The starting design is a nanobody that lays its CDR3 along a strand of the target, a DUF4232 domain-containing protein from Mycobacterium.

Target: MGHRGVTLIFTLAGGAEPCTIAGYAGVDSGAGGPLVHARPTPRGYLGGLPAGVNVAPAVILSISTQGQAIVEGIAVDGEGKPCPTYTDLLVNPPGTTNVVTVSATIEACELQVHPVTAV

Starting nanobody: QVQLQESGGGLVQAGGSLTLSCAVSGLTISDYTMGWFRQAPGKEREFVAAILRNSDRTYYTDSVKGRFTISRDNAKNTVFLQMNSLKPEDTAVYYCAAGNFFGVVMIESPDPFTYWGQGTQVTVSS

A model of the two together, with the target as the first chain:
């Protein structure tokens, strides 16, 4: 079973006031195949919260502070079909409904997203 | 005028080491996320390493973890890639890149990086 990982970096928009985010970004697959909704998962093969930690931290976004989250693609080979390679992801930061398109390359039949943590 | 100039490439035997340098003018590297990408013949440019602006946080592609180290010297406005335990698969042109991101980006993608060097050839012989 193959795992692919990409790292999202969350930065304050230019001119915005500092804010706090916590929890999971929304992540959907974009171009390259059928729609996949990323499953919120505390940890996976390639990252996430430390073992035994199940509460996502509060993360401050400011001019000098940033957040990160790992998105894992799982290349499960169902019935001999290759998994699509997506060329972007549709992402909304935790606690928001604003979706942005992020250029990303990820081969996956399934997606997981892990909690945002401080950089 | 922003300029990124790589140096330090060359021919090295497998198992050897090289240090690449990226001298930067026209911007202050501590304000930018700095990255190294590489392109082997007939392949697309791929992510190697990044060091995040305003931070010591680093990111690496899986194939170089434990062997390569990205670092910077803000006083010299220079970014480095220390490459150890080199393999023939590391043969490529290596590019330095700089980006000043806002919002959400994928750090491994070349798309958020707006400034690029001309590249330096690294050749690893077996």
């Amino acid at each position: 079973m193959g795992h692919r990982g990409v790292t999202l970096i969350f930065t304050l928009a230019g001119g915005a006031e500092p804010c706090t985010i916590a929890g999971y970004a929304g992540v959907d697959s974009g171009a390259g195949g059928p729609l996949v909704h990323a499953r919120p998962t505390p940890r996976g093969y390639l990252g996430g919260l430390p073992a035994g930690v199940n509460v996502a931290p509060a993360v401050i976004l400011s001019i000098s502070t940033q957040g990160q989250a790992i998105v894992e693609g799982i290349a499960v080979d169902g019935e001999g079909k290759p998994c699509p390679t997506y060329t972007d992801l549709l992402v909304n930061p935790p606690g928001t409904t604003n979706v942005v398109t992020v250029s990303a390359t990820i081969e996956a039949c399934e997606l997981q997203v892990h909690p945002v943590t401080a950089v | 005028q922003v300029q990124l100039q790589e140096s330090g490439g060359g021919l090295v035997q497998a198992g050897g080491s090289l240090t690449l340098s990226c001298a930067v003018s026209g911007l202050t590297i501590s304000d930018y996320t700095m990255g190294w990408f590489r392109q082997a013949p007939g392949k697309e440019r791929e992510f190697v390493a990044a060091i995040l602006r305003n931070s010591d946080r680093t990111y690496y592609t899986d194939s170089v973890k434990g062997r390569f180290t990205i670092s910077r010297d803000n006083a010299k406005n220079t970014v480095f890639l220390q490459m150890n335990s080199l393999k023939p698969e590391d043969t490529a042109v290596y590019y330095c890149a700089a980006g000043n991101f806002f919002g959400v980006v994928m750090i491994e993608s070349p798309d958020p990086f707006t400034y690029w060097g001309q590249g330096t050839q690294v050749t690893v012989s077996s």

Numbering is sequential along each chain and follows no antibody scheme. The binder's G103, V105 and I107 pair backbone to backbone with the target's T11, I9 and T7, while its V104 and M106 rest on neighbouring nonpolar side chains. From CDR2, L52, R57 and Y59 cover the target's T7, I9, Q66, Q68 and V119. All structures and outcomes here are computed, and none has been checked by experiment. Each step makes replacements in the binder and is compared with the parent, the best design so far.

What happens with Y59R, V105A and I107D? They are predicted to impair binding severely. In the parent, Y59 lies against the target's T7 and hydrogen-bonds to Q68, while V105 and I107 pair with the strand. The variant cannot be placed reliably, so its contacts are unknown. Alanine and aspartate favor strands less than valine and isoleucine do, and aspartate would put a charge beside the target's I9, but any of the three could be responsible.

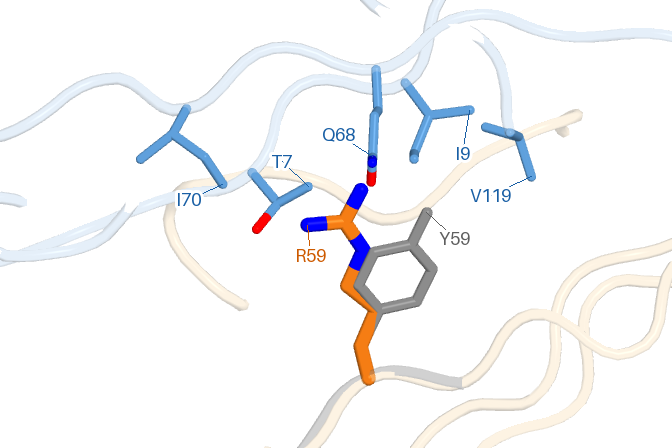
Y59R laid onto the parent's pose near the target's T7, I9 and Q68, with the old side chain gray, the new one orange and target residues blue. Throughout, dashed lines are the polar contacts of just the one model drawn; the description keeps to bonds found in a majority of the models.

How do V104N and V105A fare? The pair scores far below the parent, with no dependable pose. V104 sits among the target's L8, F10, V100 and V102, an oily patch that probably offers asparagine's amide few partners. Alanine at 105 can still make backbone bonds, but may hold the strand shape less well.

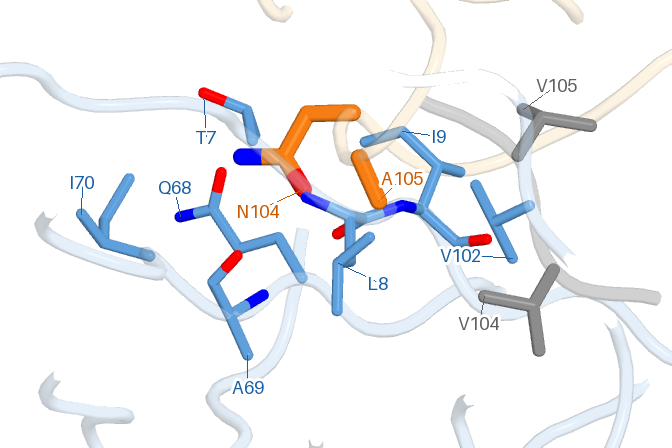
V104N and V105A laid onto the parent's pose, with the target's L8, I9 and V102.

Do L52S and Y59F help or hurt? A large loss of binding is predicted. L52 covers the target's I9, Q66 and V119, whereas serine only grazes V119. F59 touches T7 and I9 but lacks the hydroxyl that bonds to Q68. The binder's F101 and G103 also each lose a hydrogen bond to T11. Lost nonpolar cover and lost polar bonds could both contribute.

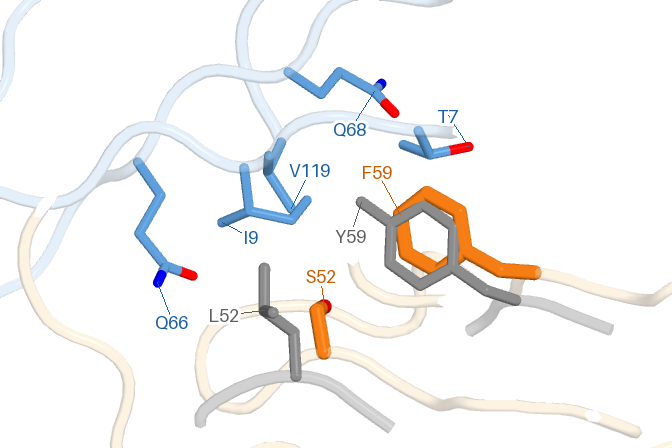
Y59F and L52S beside the target's T7, I9, Q66, Q68 and V119.

What about Y59W with V104Y? This variant falls far below the parent, and its placement is uncertain. Tryptophan cannot present tyrosine's hydroxyl to the target's Q68, and a tyrosine ring may be too bulky for the patch around F10 and V102 that valine occupies.

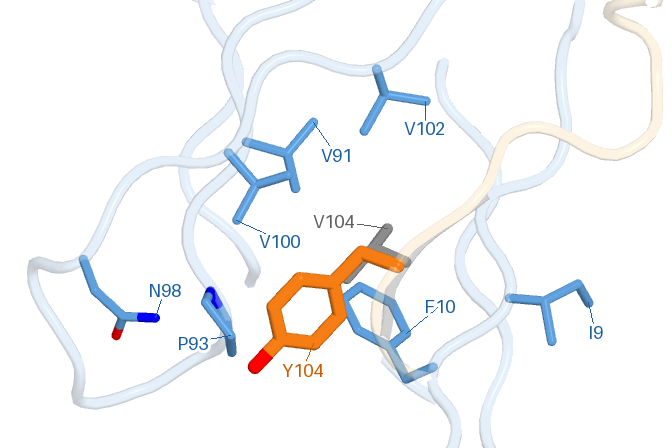
V104Y with the target's F10, V91, P93, V100 and V102.

Where do R53F and I107Y leave the design? It scores far below the parent, without a trustworthy pose. R53 only brushes the target's T11 and Q66, but I107 both pairs with T7 and lies across T7 and I9. A large ring may fit that spot poorly, though losing the arginine could matter too.

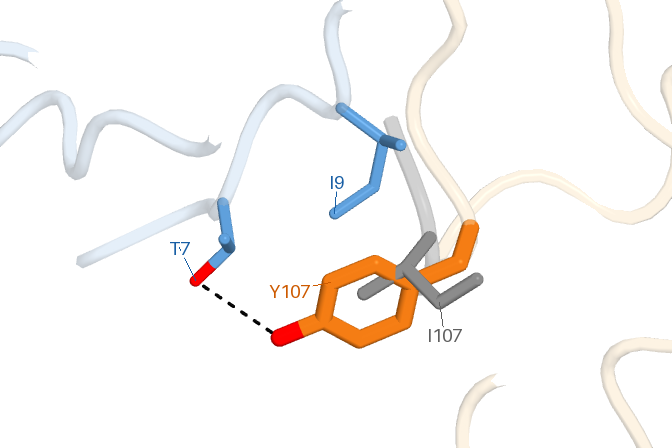
I107Y next to the target's T7 and I9.

What is the effect of Y59F with F101L? Predicted binding is sharply impaired. L101 keeps the backbone bond that F101 makes to the target's T11. F59 touches T7, I9 and V119 but gives up the bond to Q68. Elsewhere, the binder's L52 leaves Q66, its R57 gains a bond to the backbone of V119, and its V104 reaches V91. Added contacts evidently do not ensure a better result, and the missing hydroxyl is a plausible cost.

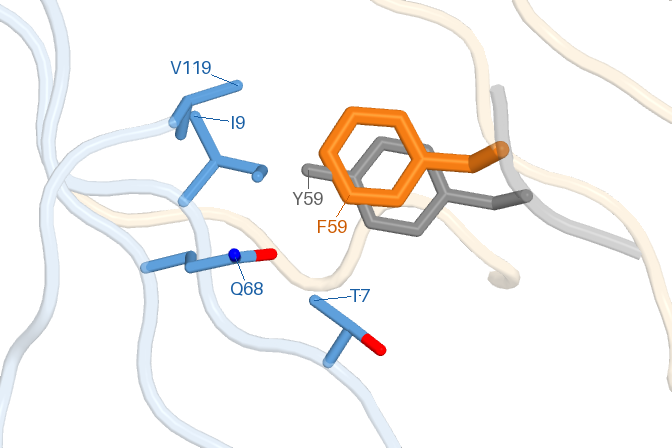
Y59F among the target's T7, I9, Q68 and V119.

How does the design respond to R57Q, V104R and V105L? It scores far below the parent, and no reliable pose emerges. R57 bonds to the target's Q68 and rests on V119, which the shorter glutamine may not manage. Arginine at 104 would bring a charge to the nonpolar patch, and leucine at 105 lacks valine's strand-favoring branch near the backbone.

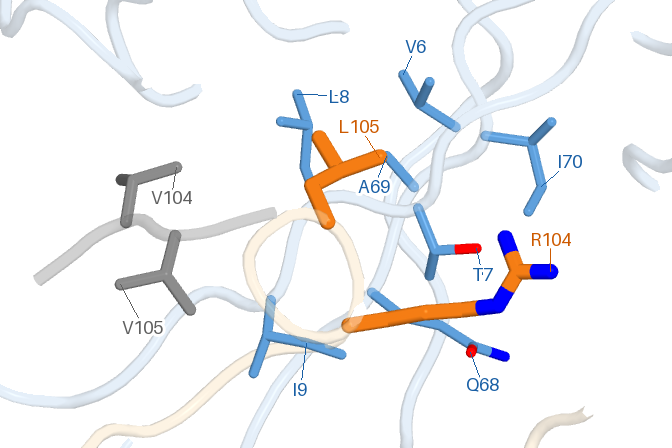
V104R and V105L laid onto the parent's pose, with the target's T7, L8, I9 and Q68.

What comes of N54R, R57Y and V104I? They are predicted to improve binding, and this variant becomes the parent. I104 keeps valine's contacts and extends to the target's V91 and P93, suggesting room for one more carbon of the same chemistry. Y57 stays on V119 without the bond to Q68, and R54, like the asparagine before it, hardly meets the loop at I63. The binder's R53 gains a bond to the backbone of I63, while F101 and G103 each lose one to T11. Fuller packing at 104 is a likely contributor, but it is not isolated.

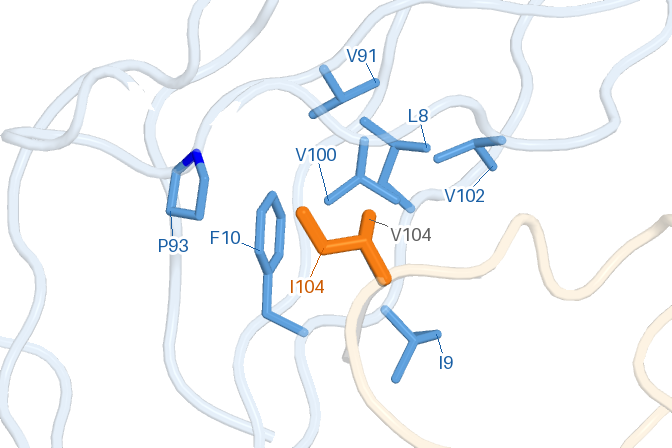
V104I with the target's L8, F10, V91, P93, V100 and V102.

What do R54M, M106G and I107P do? The predicted impairment is large, and the pose is unresolved. R54 has little contact to lose. Glycine, however, removes the side chain with which M106 covers the target's V6 and A104, and proline lacks the backbone NH used in strand pairing, which probably disrupts the bonding to T7.

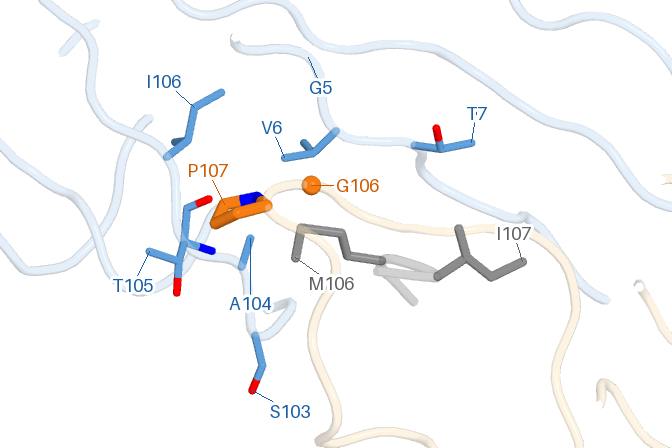
M106G and I107P laid onto the parent's pose, near the target's V6, T7 and A104.

How do Y59F, I107T and E108R compare with the parent? They score far below it and yield no credible pose. All three positions touch the target's T7. E108 hydrogen-bonds to that residue, backbone included, and arginine, a donor of opposite charge, is unlikely to substitute. Threonine offers less nonpolar surface than I107, and F59 again lacks the hydroxyl for Q68.

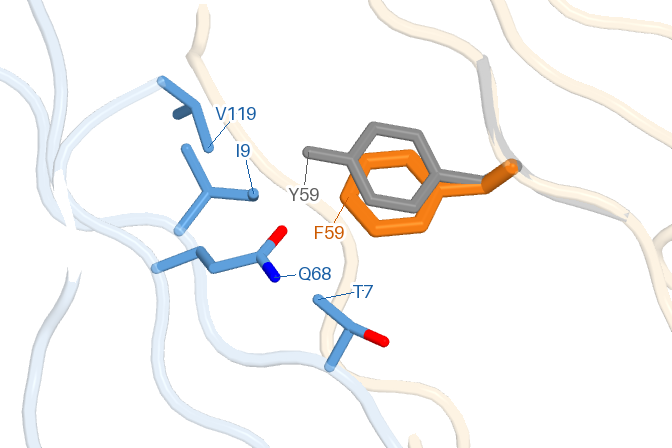
Y59F laid onto the parent's pose, beside the target's T7, I9, Q68 and V119.

What follows from Y57L and Y59M? Binding is predicted to suffer greatly, with the binder's position left uncertain. The parent's tyrosines cover the target's V119 and T7, and Y59 bonds to Q68. Leucine and methionine keep nonpolar character but offer neither a flat ring nor a hydroxyl, which may explain the loss.

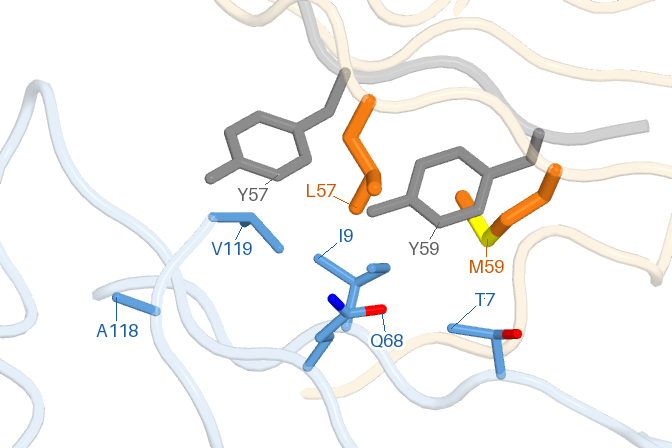
Y59M and Y57L near the target's T7, Q68 and V119.

What happens with M106I and D111R? The pair scores above the parent and is carried forward. I106 keeps the target's V6 and A104 and adds L8 and V102, although the binder's I104 loses touch with L8. R111 rests against the target's S103 without aspartate's hydrogen bond, and the binder's S109 now supplies one. F102 also reaches the target's A13. Isoleucine plausibly suits both the strand and the nonpolar surface, but the credit may be shared.

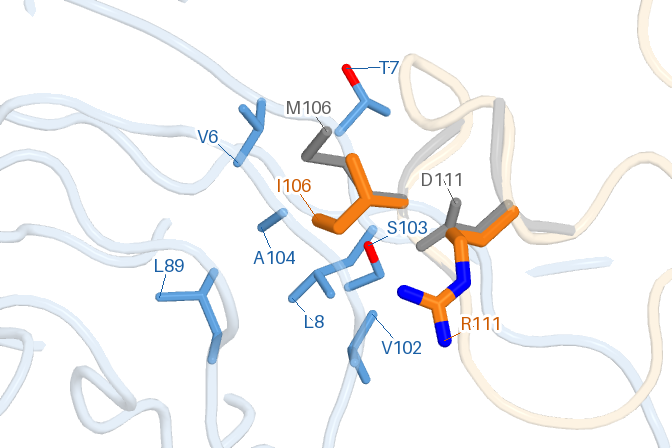
M106I and D111R with the target's V6, L8, V102, S103 and A104.

Which way do R54L and I106L move the design? They are predicted to impair binding. L54 settles against the target's S64, which arginine only skims, and L106 keeps isoleucine's partners and adds T7. The binder's F101 and G103 regain bonds to T11, but S109 loses its bond to S103. These mixed changes do not clearly explain the decline.

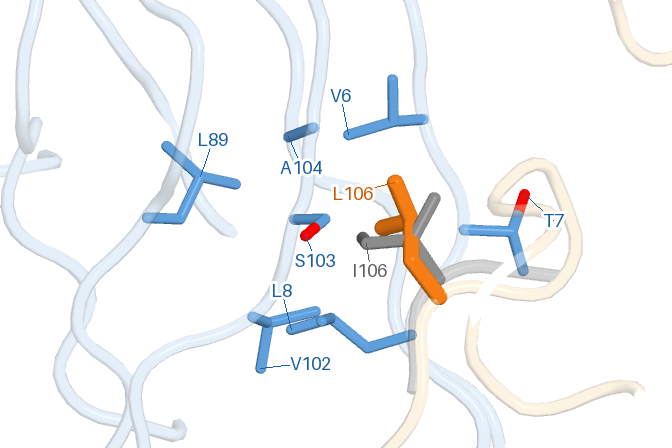
I106L with the target's V6, T7, L8, V102 and A104.

What about F101L with F113Y? This variant scores above the parent and takes its place. F101 scarcely meets the target's T11, whereas L101 bonds to it through the backbone and lies against I9. The binder's R54 now rests on I63 and S64, and F102 on T11. Position 113 has no lasting target contact either way, so any effect there is probably indirect. F101L's showing here hints that Y59F caused their earlier joint loss, though the parents differ.

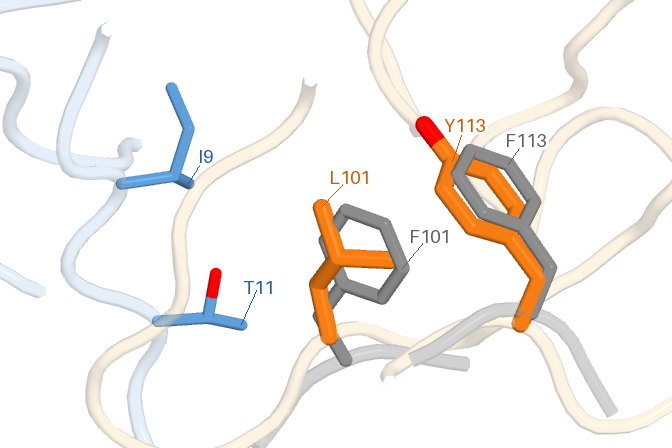
F101L and F113Y, shown with the target's I9 and T11.

How do N100H and G103N fare? Together they score below the parent. H100 loses asparagine's faint touch on the target's T11, while N103 keeps glycine's backbone pairing with it. The binder's R54 leaves I63 and S64, and F102 leaves T11. A side chain at 103 may shift the loop, though histidine could do so too.

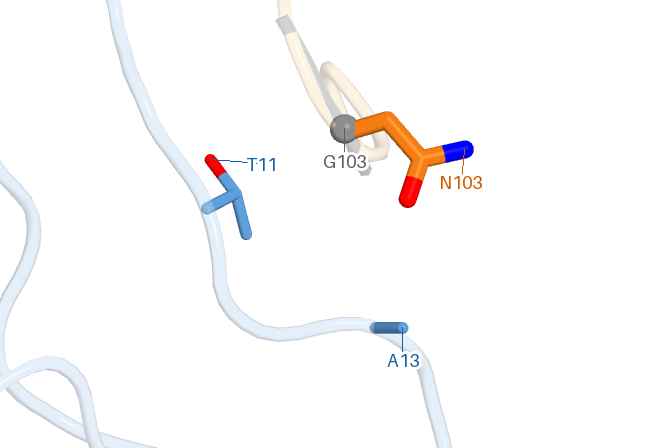
G103N beside the target's T11 and A13.

What do R53W and I104V bring? They are predicted to impair binding. Tryptophan lies against the target's T11 and Q66 but loses arginine's hydrogen bonds to Q66 and the backbone of I63. Valine no longer reaches P93. The binder's R54 also leaves S64, and its I106 leaves the target's V102. Both lost bonds and looser packing probably count.

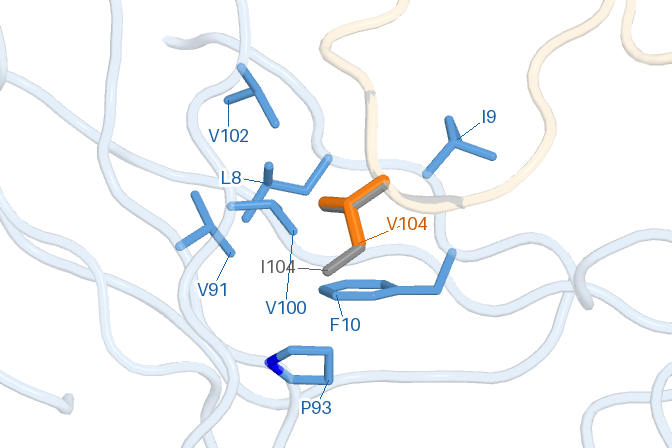
I104V with the target's F10, V91, P93, V100 and V102.

The best design overall carries N54R, R57Y, F101L, V104I, M106I, D111R and F113Y. It scores far above the start, with a confidently predicted interface.

Its sequence is: QVQLQESGGGLVQAGGSLTLSCAVSGLTISDYTMGWFRQAPGKEREFVAAILRRSDYTYYTDSVKGRFTISRDNAKNTVFLQMNSLKPEDTAVYYCAAGNLFGIVIIESPRPYTYWGQGTQVTVSS

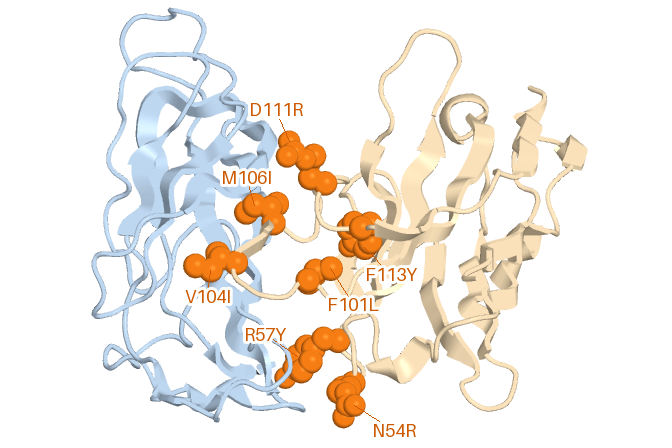
The whole final complex, with the target pale blue, the binder pale orange and the side chains that differ from the start as orange spheres.

The predictions favor a CDR3 that pairs with the target's T7, I9 and T11, using glycine at binder position 103, valine at 105 and isoleucine at 107. They favor isoleucine at 104 and 106 for the nonpolar surface spanning the target's V6, L8, F10, V91 and V102, and leucine at 101 beside I9. Around that core, the preferred binder has L52 and Y57 covering V119, and hydrogen bonds from R53 to I63 and Q66, Y59 to Q68, E108 to T7 and S109 to S103. Since replacements always come in combination, single preferences remain inferences. The predictions argue against polar, charged or bulky residues at 104, glycine or proline at 106 and 107 respectively, shrinking L52, and replacing Y59, V105 or I107.